The target is YoqH, a protein from Bacillales. Its site is a group of strands and adjoining loops, where hydrophobic side chains lie beside accessible backbone groups. Every structure and outcome here comes from computation, with nothing measured in a laboratory.

Target sequence: MKQLVLSLLLFGSVIFSPMQTKAASSVTVPCSLILKPVDSGYPNAMGAALVYKVKLTPSFPRTSISIHALHLPKPSSFGDYDRFEGFAFIPNVISWRFPLYPTPETDGPTWAGRLDSITAELENVQIQVRLSNVKTGKLGPVILANSINYCK

Starting minibinder, 69 residues: QNFSEKELDNIQEQLYFSIEYFPPDLSDDERVEKFIELFKFATGVKPSKDEERQLKKDFRQLLKWKREQ

Here is the predicted structure of the unmutated complex.
Amino acid sequence: MKQLVLSLLLFGSVIFSPMQTKAASSVTVPCSLILKPVDSGYPNAMGAALVYKVKLTPSFPRTSISIHALHLPKPSSFGDYDRFEGFAFIPNVISWRFPLYPTPETDGPTWAGRLDSITAELENVQIQVRLSNVKTGKLGPVILANSINYCK
Amino acid sequence: QNFSEKELDNIQEQLYFSIEYFPPDLSDDERVEKFIELFKFATGVKPSKDEERQLKKDFRQLLKWKREQ
């Protein structure tokens, strides 16, 4: 009798075991984030990131991150840098980088770009605008940042 | 799930930068194993043994090419 009761409890436990759900991002998309300057030395710098799901191919949805950044300091004032990049990462796990492109203004352009190919679920992603160098691929200082967790 | 050749190239490049950005100095064998781990994490796909072998081979060629730049 004790072993039969134990066997029934084991089968009952299996039936009521928590469903293994894929770790769904607690992030709600579409979402718009303010990208804020990381230093008081950039008083006019500001940006936005739009995060949402896209289905640009027949396979499966991807996450798009696009960035629009304004009044960024000149890249050359930070050393051997000549552009800005979007940079999204989960600390010590994975990162994504993508170029930003300037508008035609010769002084004070707006910088914008996007990445449409993120396949991982987003949680604890940091989003940044950083300096970089086209030729060397070197990433430089962070100018704007925010956490995707503000889309919760 | 199927990836086009262009999609695989883009994933490969992004994961190369991820490996070079975060971890300490790694051997090529360690980088190849990390690449497979991150590929599964990022895509949610579990490659077959043959697909994994081909992915490792292709990534090892990328590492060699990057050193020769």
């Amino acid at each position: 009798m004790k072993q039969l009761v134990l066997s029934l409890l084991l089968f009952g436990s299996v039936i009521f075991s928590p469903m293994q759900t894929k770790a769904a991002s607690s992030v709600t998309v579409p979402c718009s984030l303010i990208l804020k300057p990381v230093d008081s030395g950039y008083p006019n710098a500001m940006g936005a990131a739009l995060v949402y799901k896209v289905k640009l191919t027949p396979s499966f949805p991807r996450t798009s991150i696009s960035i629009h950044a304004l009044h960024l300091p000149k890249p050359s004032s930070f050393g051997d840098y000549d552009r800005f990049e979007g940079f999204a990462f989960i600390p010590n796990v994975i990162s994504w980088r993508f170029p930003l492109y300037p508008t035609p203004e010769t002084d004070g352009p707006t910088w914008a770009g996007r990445l449409d190919s993120i396949t991982a679920e987003l949680e604890n992603v940091q989003i940044q605008v950083r300096l970089s160098n086209v030729k060397t691929g070197k990433l430089g200082p962070v100018i704007l940042a925010n956490s995707i967790n503000y889309c919760k | 799930q199927n990836f086009s050749e262009k999609e695989l190239d883009n994933i490969q490049e992004q994961l190369y930068f991820s490996i070079e950005y975060f971890p300490p100095d790694l051997s090529d064998d360690e980088r190849v194993e990390k690449f497979i781990e991150l590929f599964k994490f990022a895509t949610g796909v579990k490659p077959s043994k043959d697909e994994e072998r081909q992915l490792k081979k292709d990534f090892r060629q990328l590492l060699k090419w990057k050193r020769e730049q």

The binder's first helix lies along target residues Val93 to Arg97, hydrogen bonding to their backbone through its Gln14 and Ser18. Its N-terminal loop rests against target Phe60, and its second helix reaches target Ile94, Thr119 and Ala120. All mutations are in the binder.

In trial 1, the binder bearing p.Pro23Phe and p.Phe41Tyr is predicted to engage the target far more tightly than the starting design does. Loop residue Pro23 has no steady partner, whereas phenylalanine grazes target Asn92 and Val93. In helix 2, tyrosine keeps target Ile94 but trades Ile90 and Val93 for Ala120 as the pose shifts. An added ring and a more polar ring tip may suit these edges of the site, though neither is tested alone. Both are carried forward.

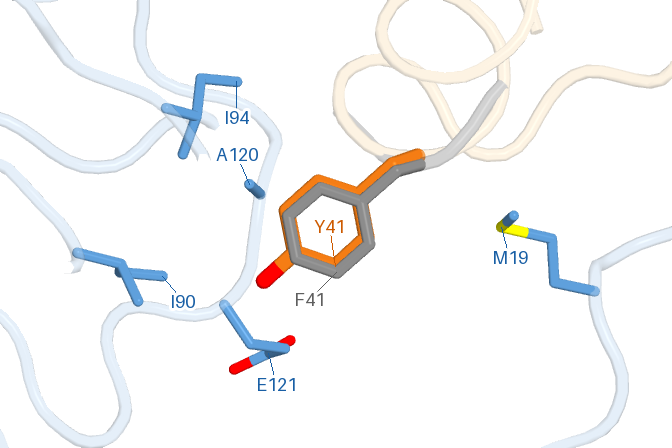
p.Phe41Tyr near target Ile90, Ile94 and Ala120 (blue), with the old side chain (gray) overlaid on the pose of the new (orange). These views use one predicted model apiece and draw its polar contacts as dashes; the discussion ignores those that don't recur across predictions.

Trial 2 makes p.Gly44Ser and p.Lys46Arg, and the expectation is that they weaken binding. Both sit in the loop after helix 2 and lose faint contacts around target Pro18 and Met19, with arginine brushing target Phe16 instead. Such marginal contacts explain little, although the loop may need glycine's flexibility. The pair is dropped.

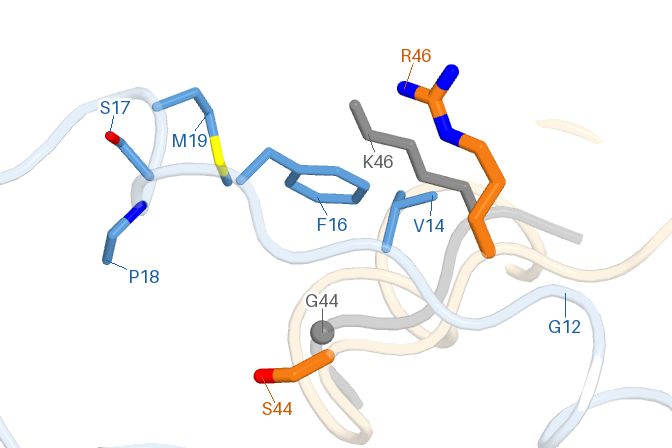
p.Gly44Ser and p.Lys46Arg near target Phe16, Ser17, Pro18 and Met19.

In trial 3, p.Glu7Gln, p.Glu51Gly and p.Leu55Lys seem to diminish predicted affinity greatly. The variant cannot be placed reliably. Neutral glutamine cannot keep the salt bridge from binder Glu7 to target Arg62. The other two positions have little or no target contact, but glycine and lysine could destabilize helix 3. None is kept.

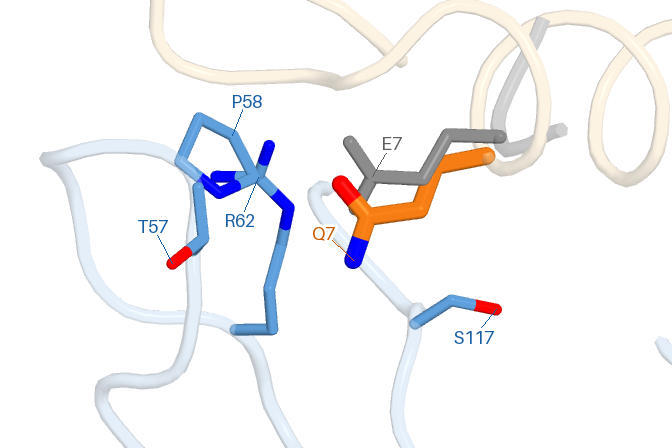
p.Glu7Gln overlaid on the earlier pose, near target Arg62 and Ser117.

In the trial 4 variant, with p.Ile11Met, p.Leu15Tyr and p.Ser18Thr in helix 1, the modelled interaction is greatly strengthened. Tyrosine retains leucine's contact with target Ile94 and adds packing and a hydrogen bond with target Trp96. Threonine preserves serine's contacts with target Ile94 and Ser95, hydrogen bonds included, while adding a methyl group. Position 11 has no steady partner before or after. The pose shifts, bringing binder Leu38 against target Ile94. Tyrosine's reach is a plausible cause, but is not isolated. All three join the running best.

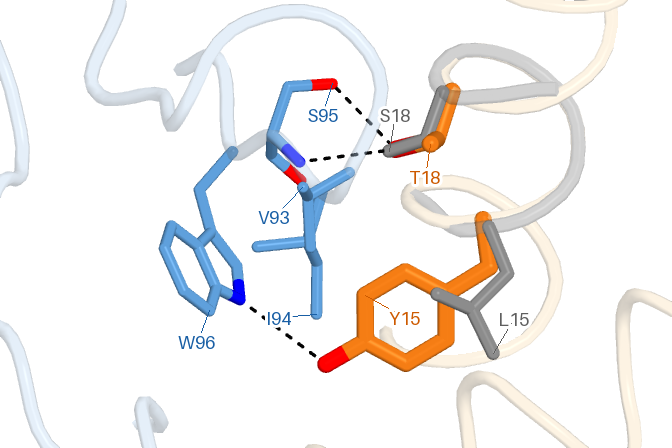
p.Leu15Tyr and p.Ser18Thr beside target Ile94, Ser95 and Trp96.

Trial 5 compares p.Phe17Leu and p.Thr18Ile with the running best, and predicted binding is far worse. No reliable pose emerges. Binder Phe17 ordinarily lies against target Phe87, Arg97 and Leu139, which leucine may cover less well. Isoleucine lacks threonine's hydroxyl, so lost hydrogen bonding to target Ser95 is a likely cost. Both are discarded.

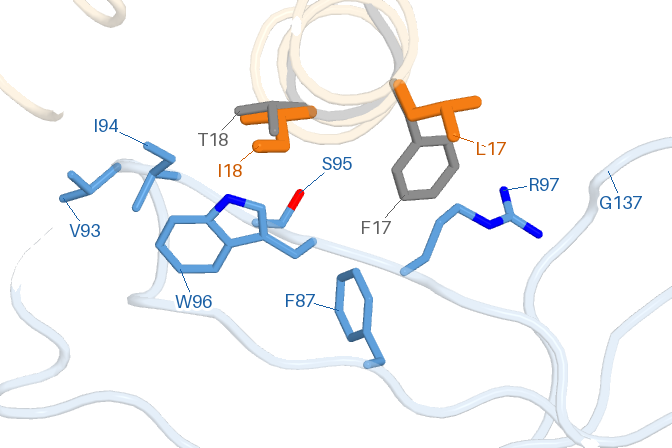
p.Phe17Leu and p.Thr18Ile overlaid on the earlier pose, near target Phe87, Ser95 and Arg97.

In trial 6, the binder bearing p.Gln1Phe and p.Gln14Asp is predicted to hold the target far less tightly than the running best does. Position 1 leaves target Phe60. Aspartate still meets target Trp96 but loses glutamine's hydrogen bond to the Arg97 backbone, perhaps because it is shorter and has no side-chain donor. In the shifted pose, binder Tyr15 also parts from target Trp96. Neither is kept.

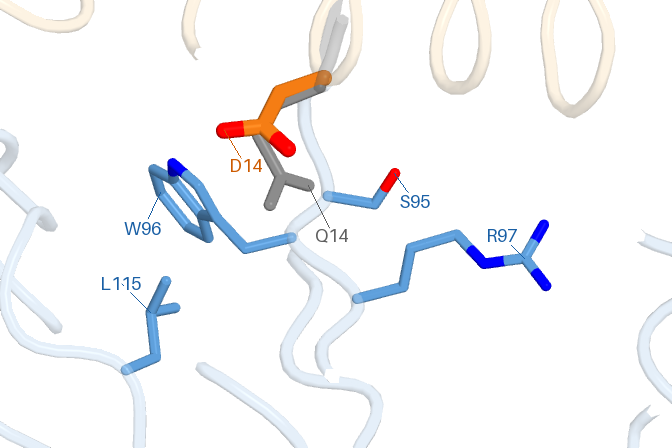
p.Gln14Asp beside target Trp96 and Arg97.

Trial 7 makes p.Phe22Val, p.Phe23Ala and p.Ala42Val, which are expected to weaken binding sharply. The variant's placement is uncertain. It removes two rings that together cover target Phe89, Pro91 and Asn92, and adds bulk where the binder backbone bonds to target Thr119 and Ala120. Either lost packing or crowding could be responsible. The running best stands.

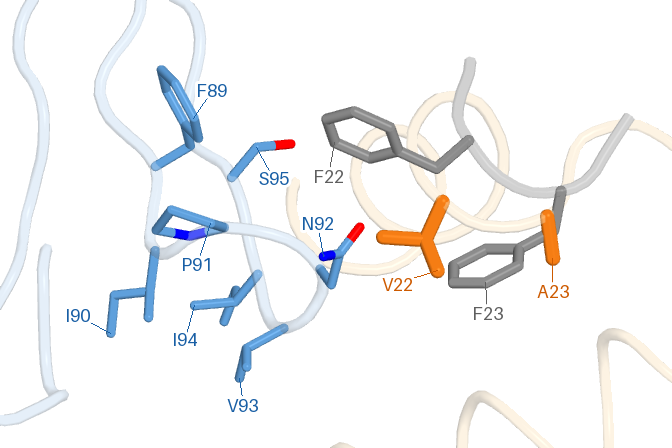
p.Phe22Val and p.Phe23Ala near target Phe89, Pro91 and Asn92.

In trial 8, p.Asn10Ile and p.Phe17Asn seem to leave predicted affinity about intact. Position 10 loses its hydrogen bond to target Ser117, and position 17 keeps only target Arg97. The pose shifts, and new contacts may compensate: binder Phe3 reaches target Thr119, and binder Glu7 bonds to target Ser59. The pair is not carried forward.

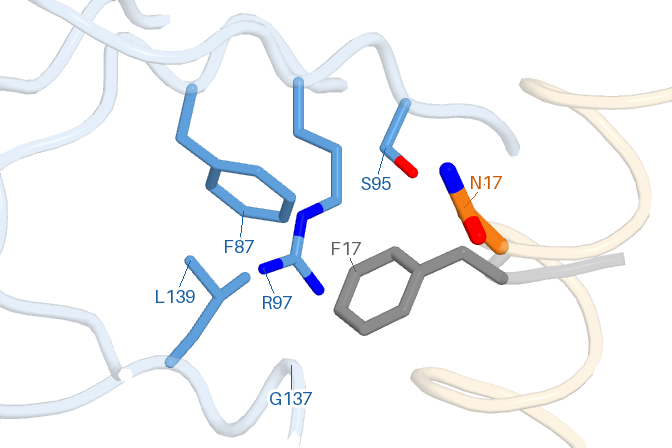
p.Phe17Asn near target Phe87, Arg97 and Leu139.

In the trial 9 variant, with p.Phe3Asp and p.Gln14Phe, the computed interaction is greatly weakened. No dependable pose is found. Aspartate replaces a ring that rests against target Phe60 and Arg62, while phenylalanine's side chain cannot reproduce glutamine's bond to the target Arg97 backbone. Either loss could matter, and both mutations are dropped.

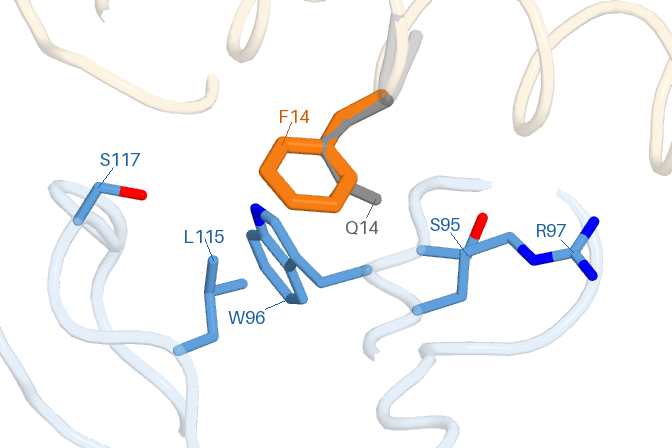
p.Gln14Phe overlaid on the earlier pose, near target Trp96 and Arg97.

Trial 10 sets p.Phe3Tyr and p.Phe17Ile against the running best, and modelled binding is judged far worse. Tyrosine keeps target Phe60, leaves Arg62 and picks up Val14, Phe16 and Thr119 as the pose shifts. Isoleucine retains only target Arg97, and binder Tyr15 loses its hydrogen bond. Trial 8 tolerates those last two losses, so the contacts offer no clear explanation. Neither mutation is kept.

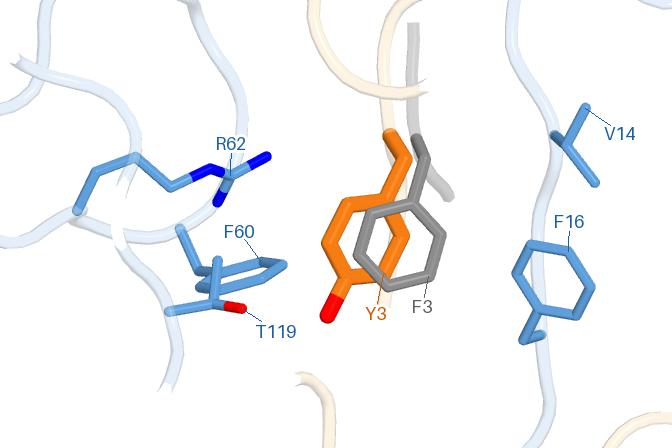
p.Phe3Tyr near target Val14, Phe16 and Phe60, with the old binder overlaid on the new pose.

In trial 11, the binder bearing p.Asn2Asp, p.Asn10His and p.Phe22Val is predicted to engage the target far less tightly. Positions 2 and 10 keep their hydrogen bonds to target Arg62 and Ser117, and histidine adds target Leu115. Valine, at the end of helix 1, reaches target Asn92 but no longer Phe89 or Pro91. The missing ring is the likeliest cause, though the new charge and shifted pose may contribute. All three are dropped.

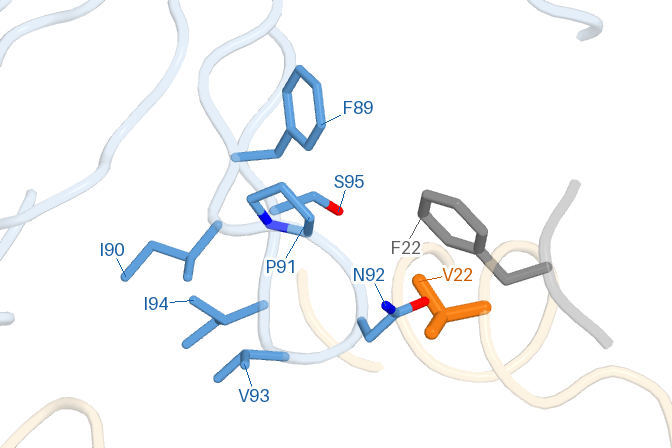
p.Phe22Val beside target Phe89, Pro91 and Asn92.

Trial 12 makes p.Gln14Arg and p.Phe23Trp, and the prediction is that they weaken binding. Arginine stays against target Trp96 but bonds to Ser117 instead of the Arg97 backbone. Tryptophan adds target Val93 to its Asn92 contact. The pose shifts and binder Tyr15 leaves target Trp96, suggesting that the larger side chains unseat helix 1. The running best stands.

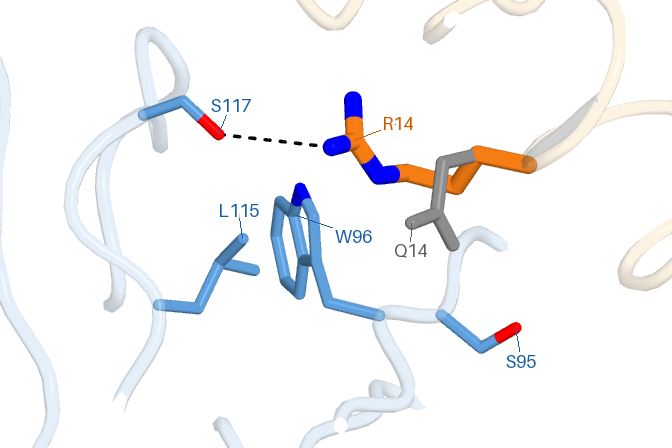
p.Gln14Arg near target Trp96 and Ser117, with the old binder overlaid on the new pose.

In trial 13, p.Gln1Phe and p.Asn10Arg seem to diminish computed affinity. Neither new residue finds a steady partner, giving up target Phe60 and Ser117 respectively. Binder Asn2 also loses its backbone bond to target Arg62, as it does in trial 6, so a terminal phenylalanine may unsettle this loop. Both are discarded.

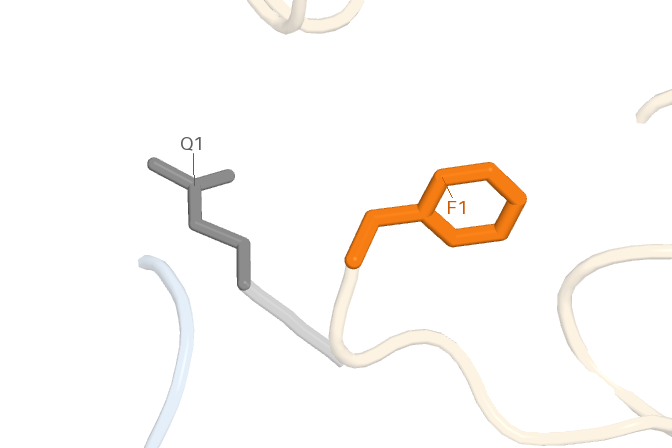
p.Gln1Phe, with the old binder overlaid on the new pose and no target residue close enough to draw.

In the trial 14 variant, with p.Tyr15Val and p.Leu38Ala, the predicted interaction is greatly weakened. Valine loses tyrosine's hold on target Ile94 and Trp96, and alanine only skims Val93 and Ile94. Shortening side chains on both helices probably uncovers this hydrophobic patch, and contacts gained elsewhere in the shifted pose do not make up for it. Neither is kept.

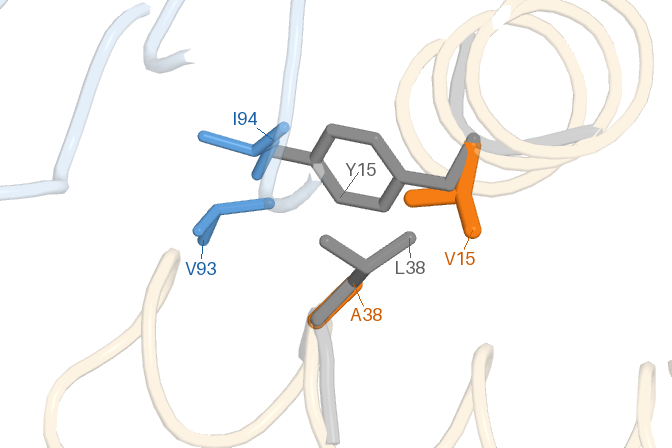
p.Tyr15Val and p.Leu38Ala near target Val93 and Ile94, with the old binder overlaid on the new pose.

Trial 15 compares p.Glu7Trp, p.Asn10Leu and p.Tyr15Met with the running best, and computed binding is far worse. The hydrophobic replacements lose the salt bridge to target Arg62 and the hydrogen bonds to target Ser117 and Trp96, although methionine preserves tyrosine's packing partners. Since trial 8 tolerates losing both hydrogen bonds, suspicion falls on position 7, without proof. All three are dropped.

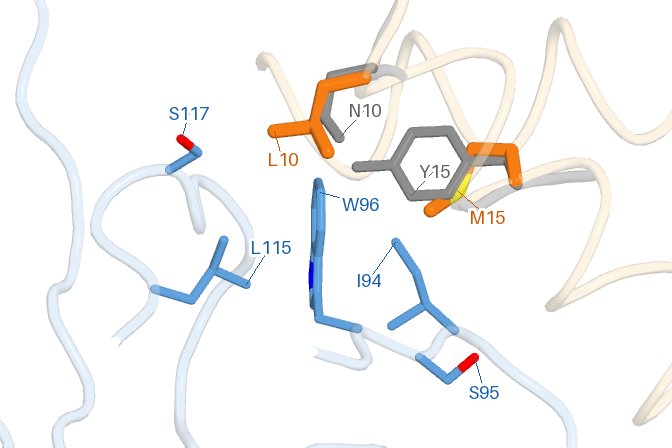
p.Asn10Leu and p.Tyr15Met near target Ile94, Trp96 and Ser117, with the old binder overlaid on the new pose.

In trial 16, the binder bearing p.Phe22Ala and p.Leu38His is expected to engage the target far less tightly. Its pose cannot be established. Alanine removes the ring that meets target Phe89, Pro91 and Asn92, and polar histidine probably suits target Ile94 less well than leucine does. Neither is carried forward.

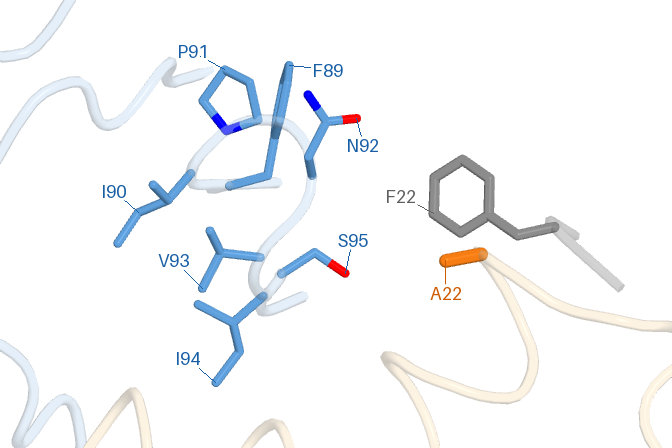
p.Phe22Ala near target Phe89, Pro91 and Asn92.

The overall best is the trial 4 design, carrying p.Ile11Met, p.Leu15Tyr, p.Ser18Thr, p.Pro23Phe and p.Phe41Tyr. Its interface is modelled with confidence, and its predicted binding is far better than the starting design's.

Final sequence: QNFSEKELDNMQEQYYFTIEYFFPDLSDDERVEKFIELFKYATGVKPSKDEERQLKKDFRQLLKWKREQ

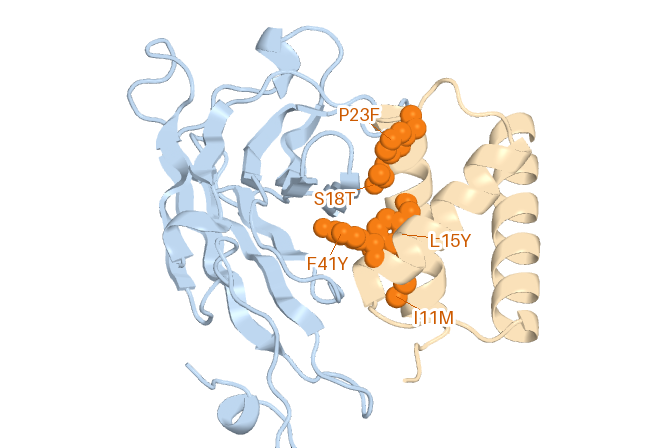
The final complex, with the target pale blue, the binder pale orange and side chains that differ from the start as orange spheres.

The predictions favor a binder that surrounds target Ile94 with substantial side chains: Tyr15, which also reaches target Trp96, plus Leu38 and Tyr41. Alongside these, they favor polar groups that bond to the target strand's backbone, namely an amide at binder position 14 and a small hydroxyl-bearing residue at 18. Aromatic rings at binder positions 22 and 23 cover the target loop around Asn92, while binder Phe3 and the acidic Glu7 hold the region of target Phe60 and Arg62. Binder positions 10 and 17 tolerate at least one paired change.

Because the mutations come in groups, each preference is an inference. The predictions argue against shrinking binder positions 15, 22 or 38, removing the charge at 7, or sacrificing the hydrogen bonds from 14 and 18 to the target backbone for extra bulk.